A binder for this site on molluscan gluconokinase faces a mixed chemical surface. Loops and helices set nonpolar side chains among hydroxyls, charges and exposed backbone, and covering the oily parts risks stripping water from polar groups that then need new partners.

The target sequence is: MILILMGVCGSGKTVVGEALAKELNIVFRDADEFHSVENKNKMAQSIPLTDEDRLPWLQAINKYILQRIETGSSGILTCSALKKQYRQILLYNCTDSCKNDCSAVKIIYLKGSEECIQQRLEKRSGHFMPPALLKSQFSTLEEPTSDEILCVTVEIDGKSVSDIVKNILGIL

The starting design, a 71-residue minibinder with three helices, is: NEEEEEEYFAQVEDSEEYRIFKKYFKEWFKEYMKEEAKKSGMGKKEFKKLARKLFFKYFKETIKIYNYELQ

Folding the sequences together gives this model.
């Protein structure tokens, strides 16, 4: 089973993903590992990636997911996956045998309020963060809809990493 | 470092991310920083320079977080 942790920056994707991977004794990979050298150079310069830049990256991740499914391997990925289009590319041709049973791939959406995420960001950075950063992320975010059957929402407000991991394990 | 800022903005100003962040930054900066600037006795030119400098700083931080999405 491949788990993709999704959410805005500050939702805890990495810390939750690492804790979950340790609990399940499975591989954890950061989706940024799949970027081209050209994309990594843009990222280092704080130049926004375009959808043209993202497409080969998302396709590389999709290929990795399909290879893991084919071999019956498990793993955890972190990817903000803020747009529905990105999630569609990530899940392209994934085996969907879950008409009445298990899925080989799930997206776990770590859903937090703006207030909760703002507080987490300020606590992590140790200084004031302008709200514009978070508001721009929420303006980009297209929350999973009911037709995205491989997506499961986990609420994070007021919950510890341990609580969130326990909730995710209860869904699997 | 104004030359460095201009070169950077030329690379990013047409992006969707720039337009979204600019909108929310302007609202925040006017509401939050206007009172602080008045207390310090800052003139209009100084206030605009501060706004541009903070925009440059925080926009780069935002894009770094977005792009690196370790998270």
């Amino acid at each position: 089973m491949i788990l993709i942790l999704m959410g805005v920056c500050g939702s805890g994707k990495t810390v939750v993903g690492e804790a979950l991977a340790k609990e399940l004794n499975i591989v954890f990979r950061d989706a940024d590992e799949f970027h081209s050298v050209e994309n990594k150079n843009k990222m280092a310069q704080s130049i926004p990636l375009t959808d043209e830049d993202r497409l080969p990256w998302l396709q590389a991740i999709n290929k990795y997911i399909l290879q893991r499914i084919e071999t019956g391997s498990s793993g955890i990925l972190t990817c903000s996956a803020l747009k529905k289009q990105y999630r569609q590319i990530l899940l392209y041709n994934c085996t969907d045998s879950c008409k009445n049973d298990c899925s080989a791939v799930k997206i776990i959406y770590l859903k937090g309020s703006e207030e909760c995420i703002q507080q987490r960001l300020e606590k992590r950075s140790g200084h004031f963060m302008p709200p514009a950063l978070l508001k721009s992320q929420f303006s980009t975010l297209e929350e999973p809809t009911s037709d995205e059957i491989l997506c499961v929402t986990v609420e994070i407000d007021g919950k510890s990493v341990s609580d969130i991991v326990k909730n995710i394990l209860g869904i699997l | 470092n104004e030359e460095e800022e201009e070169e950077y903005f030329a690379q990013v100003e047409d992006s969707e991310e720039y337009r979204i962040f600019k909108k929310y930054f302007k609202e925040w900066f006017k509401e939050y920083m206007k009172e602080e600037a008045k207390k310090s006795g800052m003139g209009k030119k100084e206030f605009k320079k501060l706004a541009r400098k903070l925009f440059f700083k925080y926009f780069k931080e935002t894009i770094k977080i977005y792009n690196y999405e370790l998270q």

All structures and shifts in binding described here are computed, and none has been checked by experiment. Each mutant is made from the incumbent, the best design so far, and compared with it.

What follows from glutamate in place of Gln11 in the binder's first helix and methionine in place of Ile63 in its third? The pair is predicted to weaken binding. Glu11 settles against target Ile47, but Met63 loses that residue while keeping target Ser46 and Pro48. Binder Tyr66 also gives up a hydrogen bond to the backbone of target Ser136.

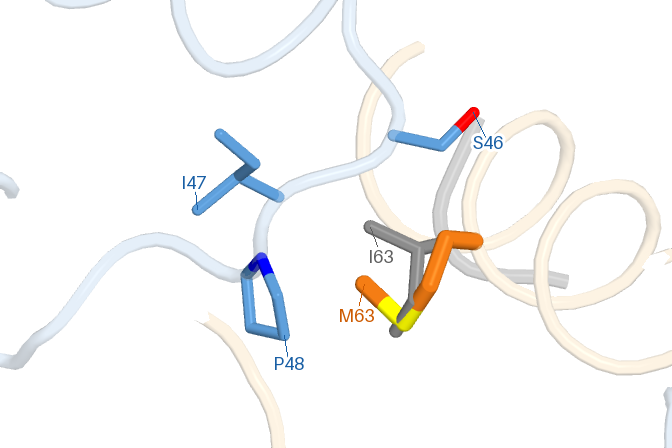
Methionine (orange) in place of Ile63 (gray), with target Ser46, Ile47 and Pro48 (blue). In every panel, a dashed line is a polar contact in that particular model; the discussion ignores those that don't recur across predictions.

How does the third helix take histidine in place of Tyr58 and phenylalanine in place of Thr62? The modelled interface deteriorates. Position 58 trades target Pro130 for Phe128, and Phe62 reaches beyond target Leu133 to Met129 and Ala132. The binder shifts, however, and its Trp28 leaves target Pro130 and Pro131, which may outweigh the gains.

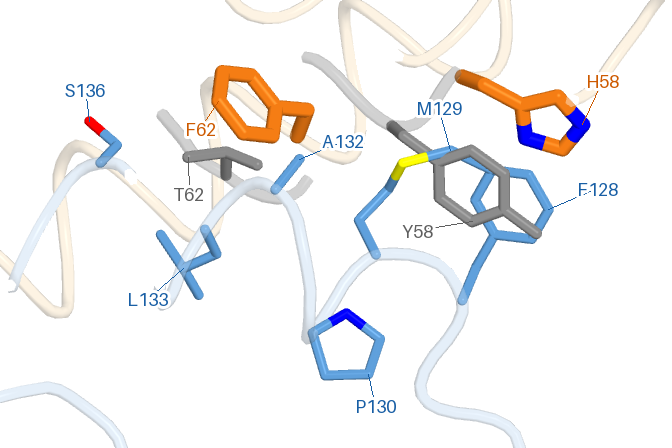
Histidine in place of Tyr58 and phenylalanine in place of Thr62, with target Phe128, Pro130 and Leu133.

What about lysine in place of first-helix Tyr8, with leucine in place of third-helix Lys60? This mutant is expected to be a much weaker binder. Both original residues lie against target Ser46, and Tyr8 hydrogen-bonds to its backbone. The mutant cannot be placed reliably, and neither substitution can be singled out.

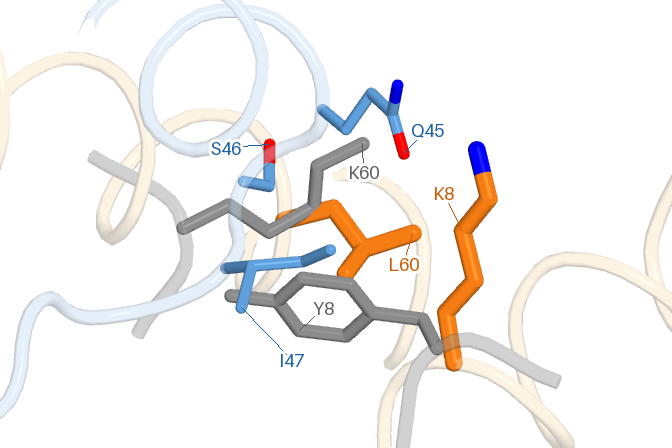
Lysine in place of Tyr8 and leucine in place of Lys60, with target Gln45, Ser46 and Ile47.

What does alanine in place of Val12 do in the first helix? It is predicted to be severely damaging. Valine rests on target Pro48, and with alanine no dependable binding arrangement emerges. A lone methyl group is probably too small to cover the proline ring.

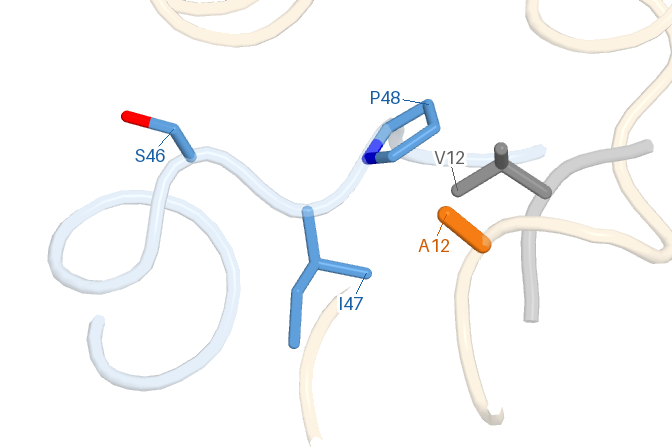
Alanine in place of Val12, with target Ser46, Ile47 and Pro48.

How does histidine in place of Ile63 fare? It is expected to hurt. Isoleucine fits against target Ser46, Ile47 and Pro48, where a flat, polar ring may sit poorly, although the mutant's placement is too uncertain to show this.

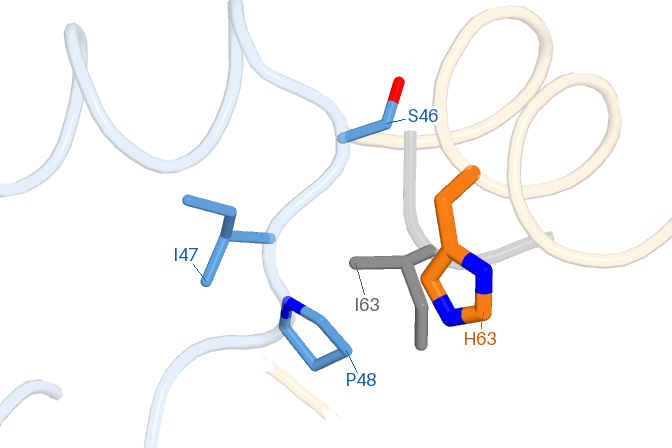
Histidine in place of Ile63, with target Ser46, Ile47 and Pro48.

And valine in place of Ile63, with aspartate in place of Glu69 in the binder's tail? These are predicted to be tolerated, with no clear gain, so the incumbent stays. Valine, branched like isoleucine, keeps the same partners. Glu69 lies against target Ser80, whereas the shorter aspartate only grazes target Lys13, Asp32 and Ser80.

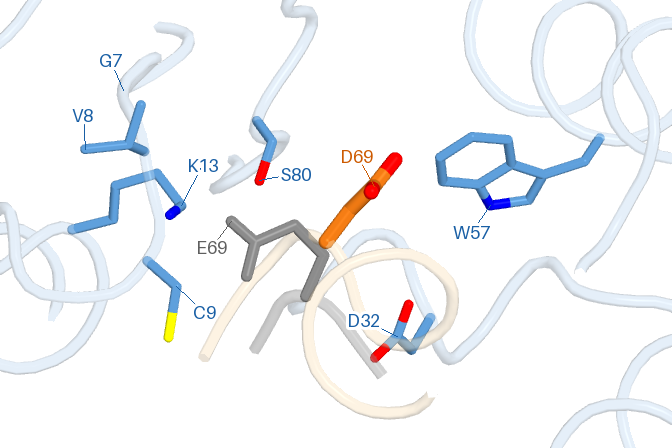
Aspartate in place of Glu69, with target Lys13, Asp32 and Ser80.

What comes of histidine in place of second-helix Tyr24, together with valine in place of Ile63? The modelled interface improves, and both are carried forward. His24 retains target Ala132 and Lys135 and adds a hydrogen bond to target Ser139, while binder Leu70 picks up target Thr14 and Asp32. Position 63 keeps its partners, so histidine is the likelier contributor, though it is not tested alone.

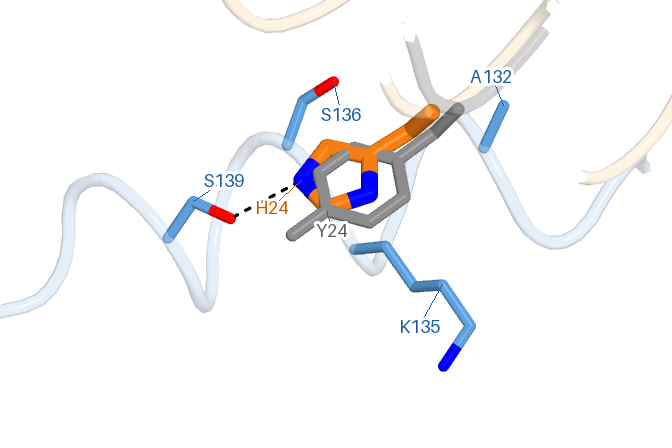
Histidine in place of Tyr24, with target Ala132, Lys135, Ser136 and Ser139.

What is the effect of proline in place of Glu17, near the start of the second helix? It is predicted to strengthen binding, giving a new incumbent. Position 17 keeps target Pro48 but loses its salt bridge to target Arg54. Binder Tyr66 now meets that proline and hydrogen-bonds to the arginine through its own backbone, although hydrogen bonds to target Ser136 and Ser139 lapse. Proline often suits a helix's first turn and may steady this one.

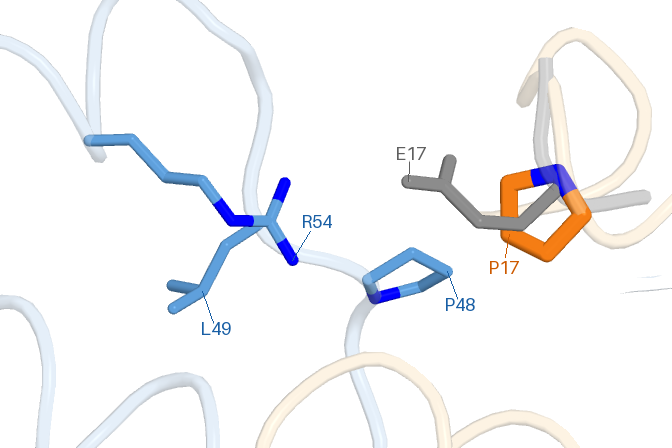
Proline in place of Glu17, with target Pro48, Leu49 and Arg54.

How do tryptophan in place of Val12 and valine in place of third-helix Tyr66 perform? They are expected to hurt badly. Both original residues touch target Pro48, and Tyr66 also engages target Arg54. Crowding at one position or a gap at the other could be responsible, but there is no trustworthy model of this complex.

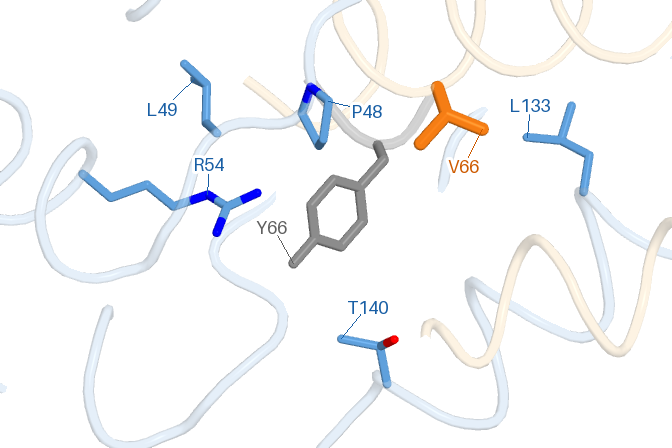
Valine in place of Tyr66, with target Pro48, Leu49 and Arg54.

What happens with methionine in place of Val63 alone? The modelled interface deteriorates sharply. Methionine still meets target Ser46 and Pro48, but binder Tyr8 and Gln11 lose target Ile47, and the hydrogen bond from binder Tyr66 to target Arg54 disappears. The longer chain seems to disturb its neighbours' fit.

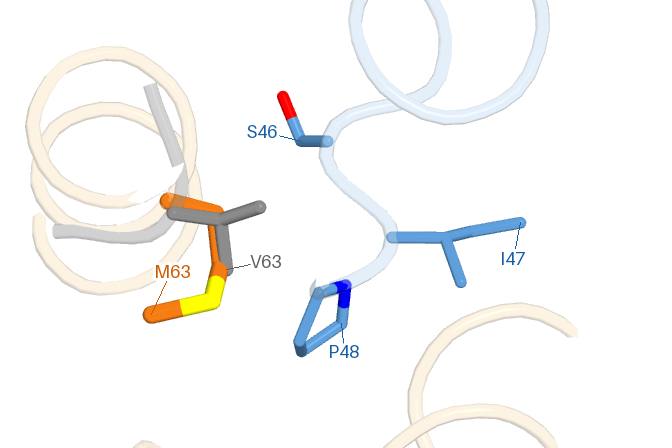
Methionine in place of Val63, with target Ser46, Ile47 and Pro48.

What of alanine in place of Ser15, in the loop after the first helix, and isoleucine in place of Leu70, in the tail? Predicted binding is essentially unchanged, and neither is kept. Like their predecessors, Ala15 touches target Pro48 and Ile70 touches target Thr14 and Asp30. The hydrogen bond from position 70 to target Asp32 uses the binder's backbone and survives.

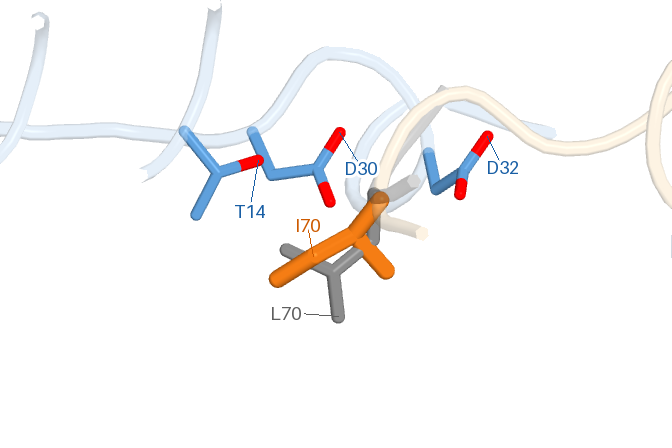
Isoleucine in place of Leu70, with target Thr14, Asp30 and Asp32.

How does the third helix respond to leucine in place of Glu61 and tyrosine in place of Thr62? The mutant is expected to be a stronger binder and becomes the incumbent. Leu61 offers target Leu133 a nonpolar partner instead of a charged one, and Tyr62 covers target Leu133 and Ser136, which threonine only brushes. Binder His24 regains its hydrogen bond to target Ser139. Better burial of the target leucine plausibly explains the joint gain.

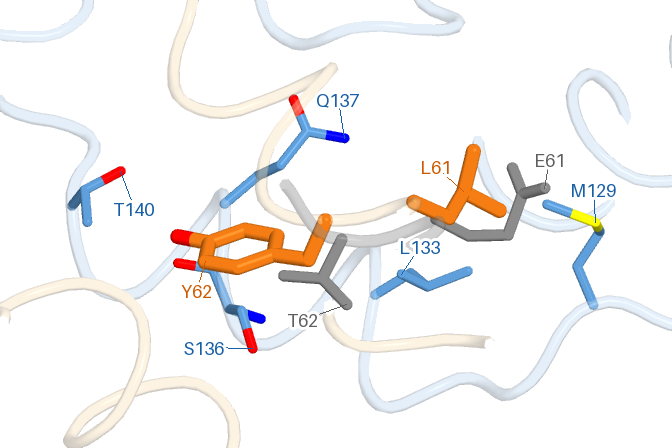
Leucine in place of Glu61 and tyrosine in place of Thr62, with target Leu133 and Ser136.

Where do glycine in place of Ser15 and lysine in place of Leu61 lead? They are predicted to weaken binding. Position 15 loses its faint touch on target Pro48, and position 61 lets go of target Leu133. Lost nonpolar contact, a floppier loop or both may be at fault.

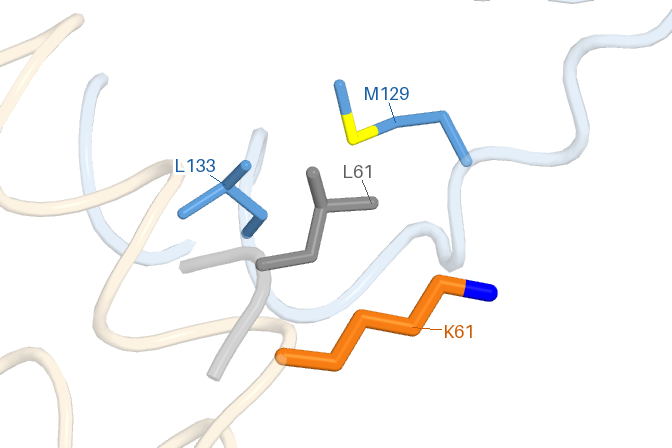
Lysine in place of Leu61, with target Met129 and Leu133.

What results from isoleucine in place of second-helix Phe25 and leucine in place of Tyr58? The combination is predicted to be highly damaging. Ile25 meets target Ala132 and Leu133 more fully than phenylalanine does, but binder Phe21 and His24 lose that alanine. Leu58 scarcely reaches target Pro130, on which tyrosine rests. Shape appears to matter as well as oiliness.

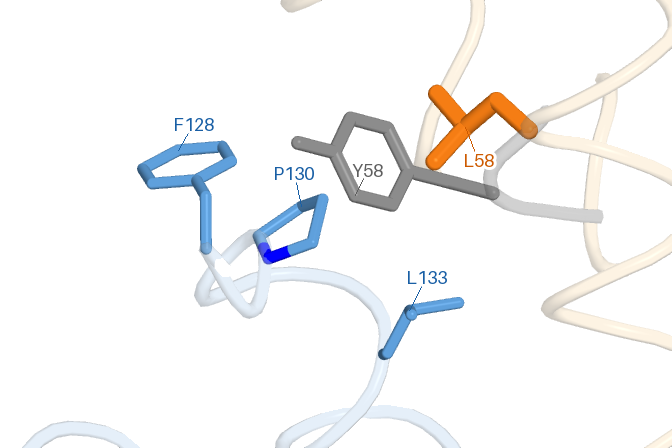
Leucine in place of Tyr58, with target Phe128, Pro130 and Leu133.

And aspartate in place of Phe25 by itself? This is predicted to weaken binding greatly. Aspartate sits against target Ala132, which phenylalanine only skims, but the binder moves: its Phe21 loses target Ala132 and Leu133, and its His24 loses target Lys135. The Phe25 ring may serve mainly to brace these neighbours.

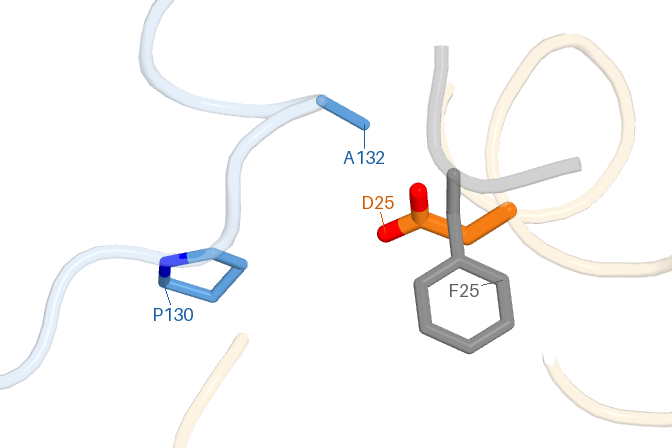
Aspartate in place of Phe25, with target Pro130 and Ala132.

How does the tail take arginine in place of Glu69 and isoleucine in place of Leu70? This mutant is expected to be a far weaker binder. Glu69 grazes target Asp32, and arginine adds only glancing contact with target Lys13 and Ser80, while Ile70 firms up a marginal contact with target Cys9. These small differences do not explain the loss.

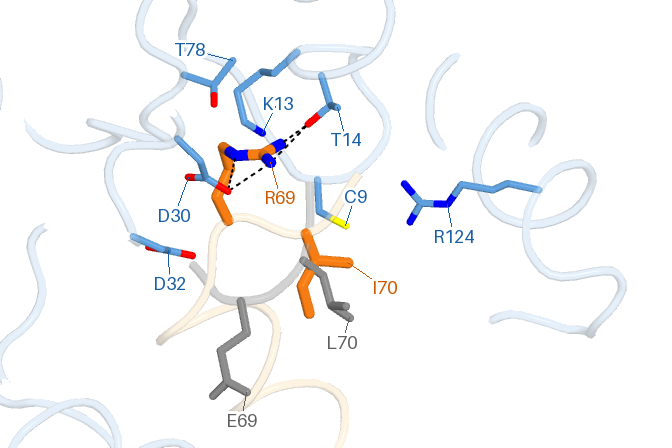
Arginine in place of Glu69 and isoleucine in place of Leu70, near target Cys9, Lys13 and Asp32, with the old binder overlaid on the new pose.

The best design overall carries proline in place of Glu17, histidine in place of Tyr24, leucine in place of Glu61, tyrosine in place of Thr62 and valine in place of Ile63. Its interface is modelled with confidence, and it is expected to be a much stronger binder than the starting design.

Its sequence is: NEEEEEEYFAQVEDSEPYRIFKKHFKEWFKEYMKEEAKKSGMGKKEFKKLARKLFFKYFKLYVKIYNYELQ

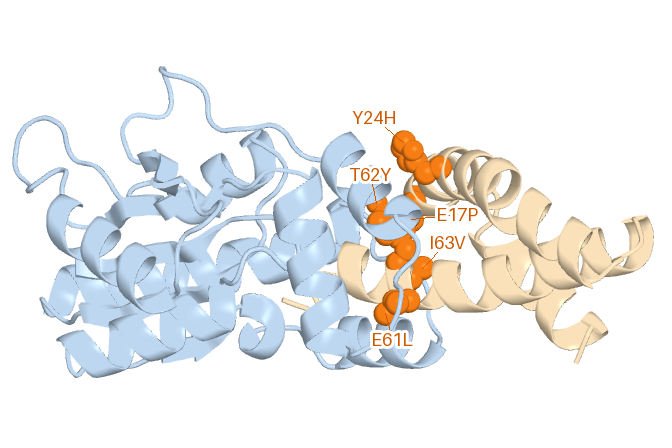
The final complex, with the target pale blue, the binder pale orange and the substituted side chains as orange spheres.

The predictions favor a binder that grips two target patches. Around the target loop from Ser46 to Leu49 and nearby Arg54, they favor tyrosines at binder positions 8 and 66, compact branched side chains at 12 and 63, and proline at 17, with binder Tyr8 and Asn67 hydrogen-bonding to the loop's backbone. Along the target stretch from Phe128 to Ser139, they favor aromatic rings at binder positions 21, 25, 28, 58 and 62, leucine at 61 and a hydrogen-bonding histidine at 24. Several of these preferences rest only on contacts or paired substitutions.

The predictions argue against shrinking binder Val12, putting methionine or histidine at 63, or putting aspartate at 25. More tentatively, they disfavor lysine at 8 or 61, arginine at 69, and loss of the tyrosine at 58 or 66.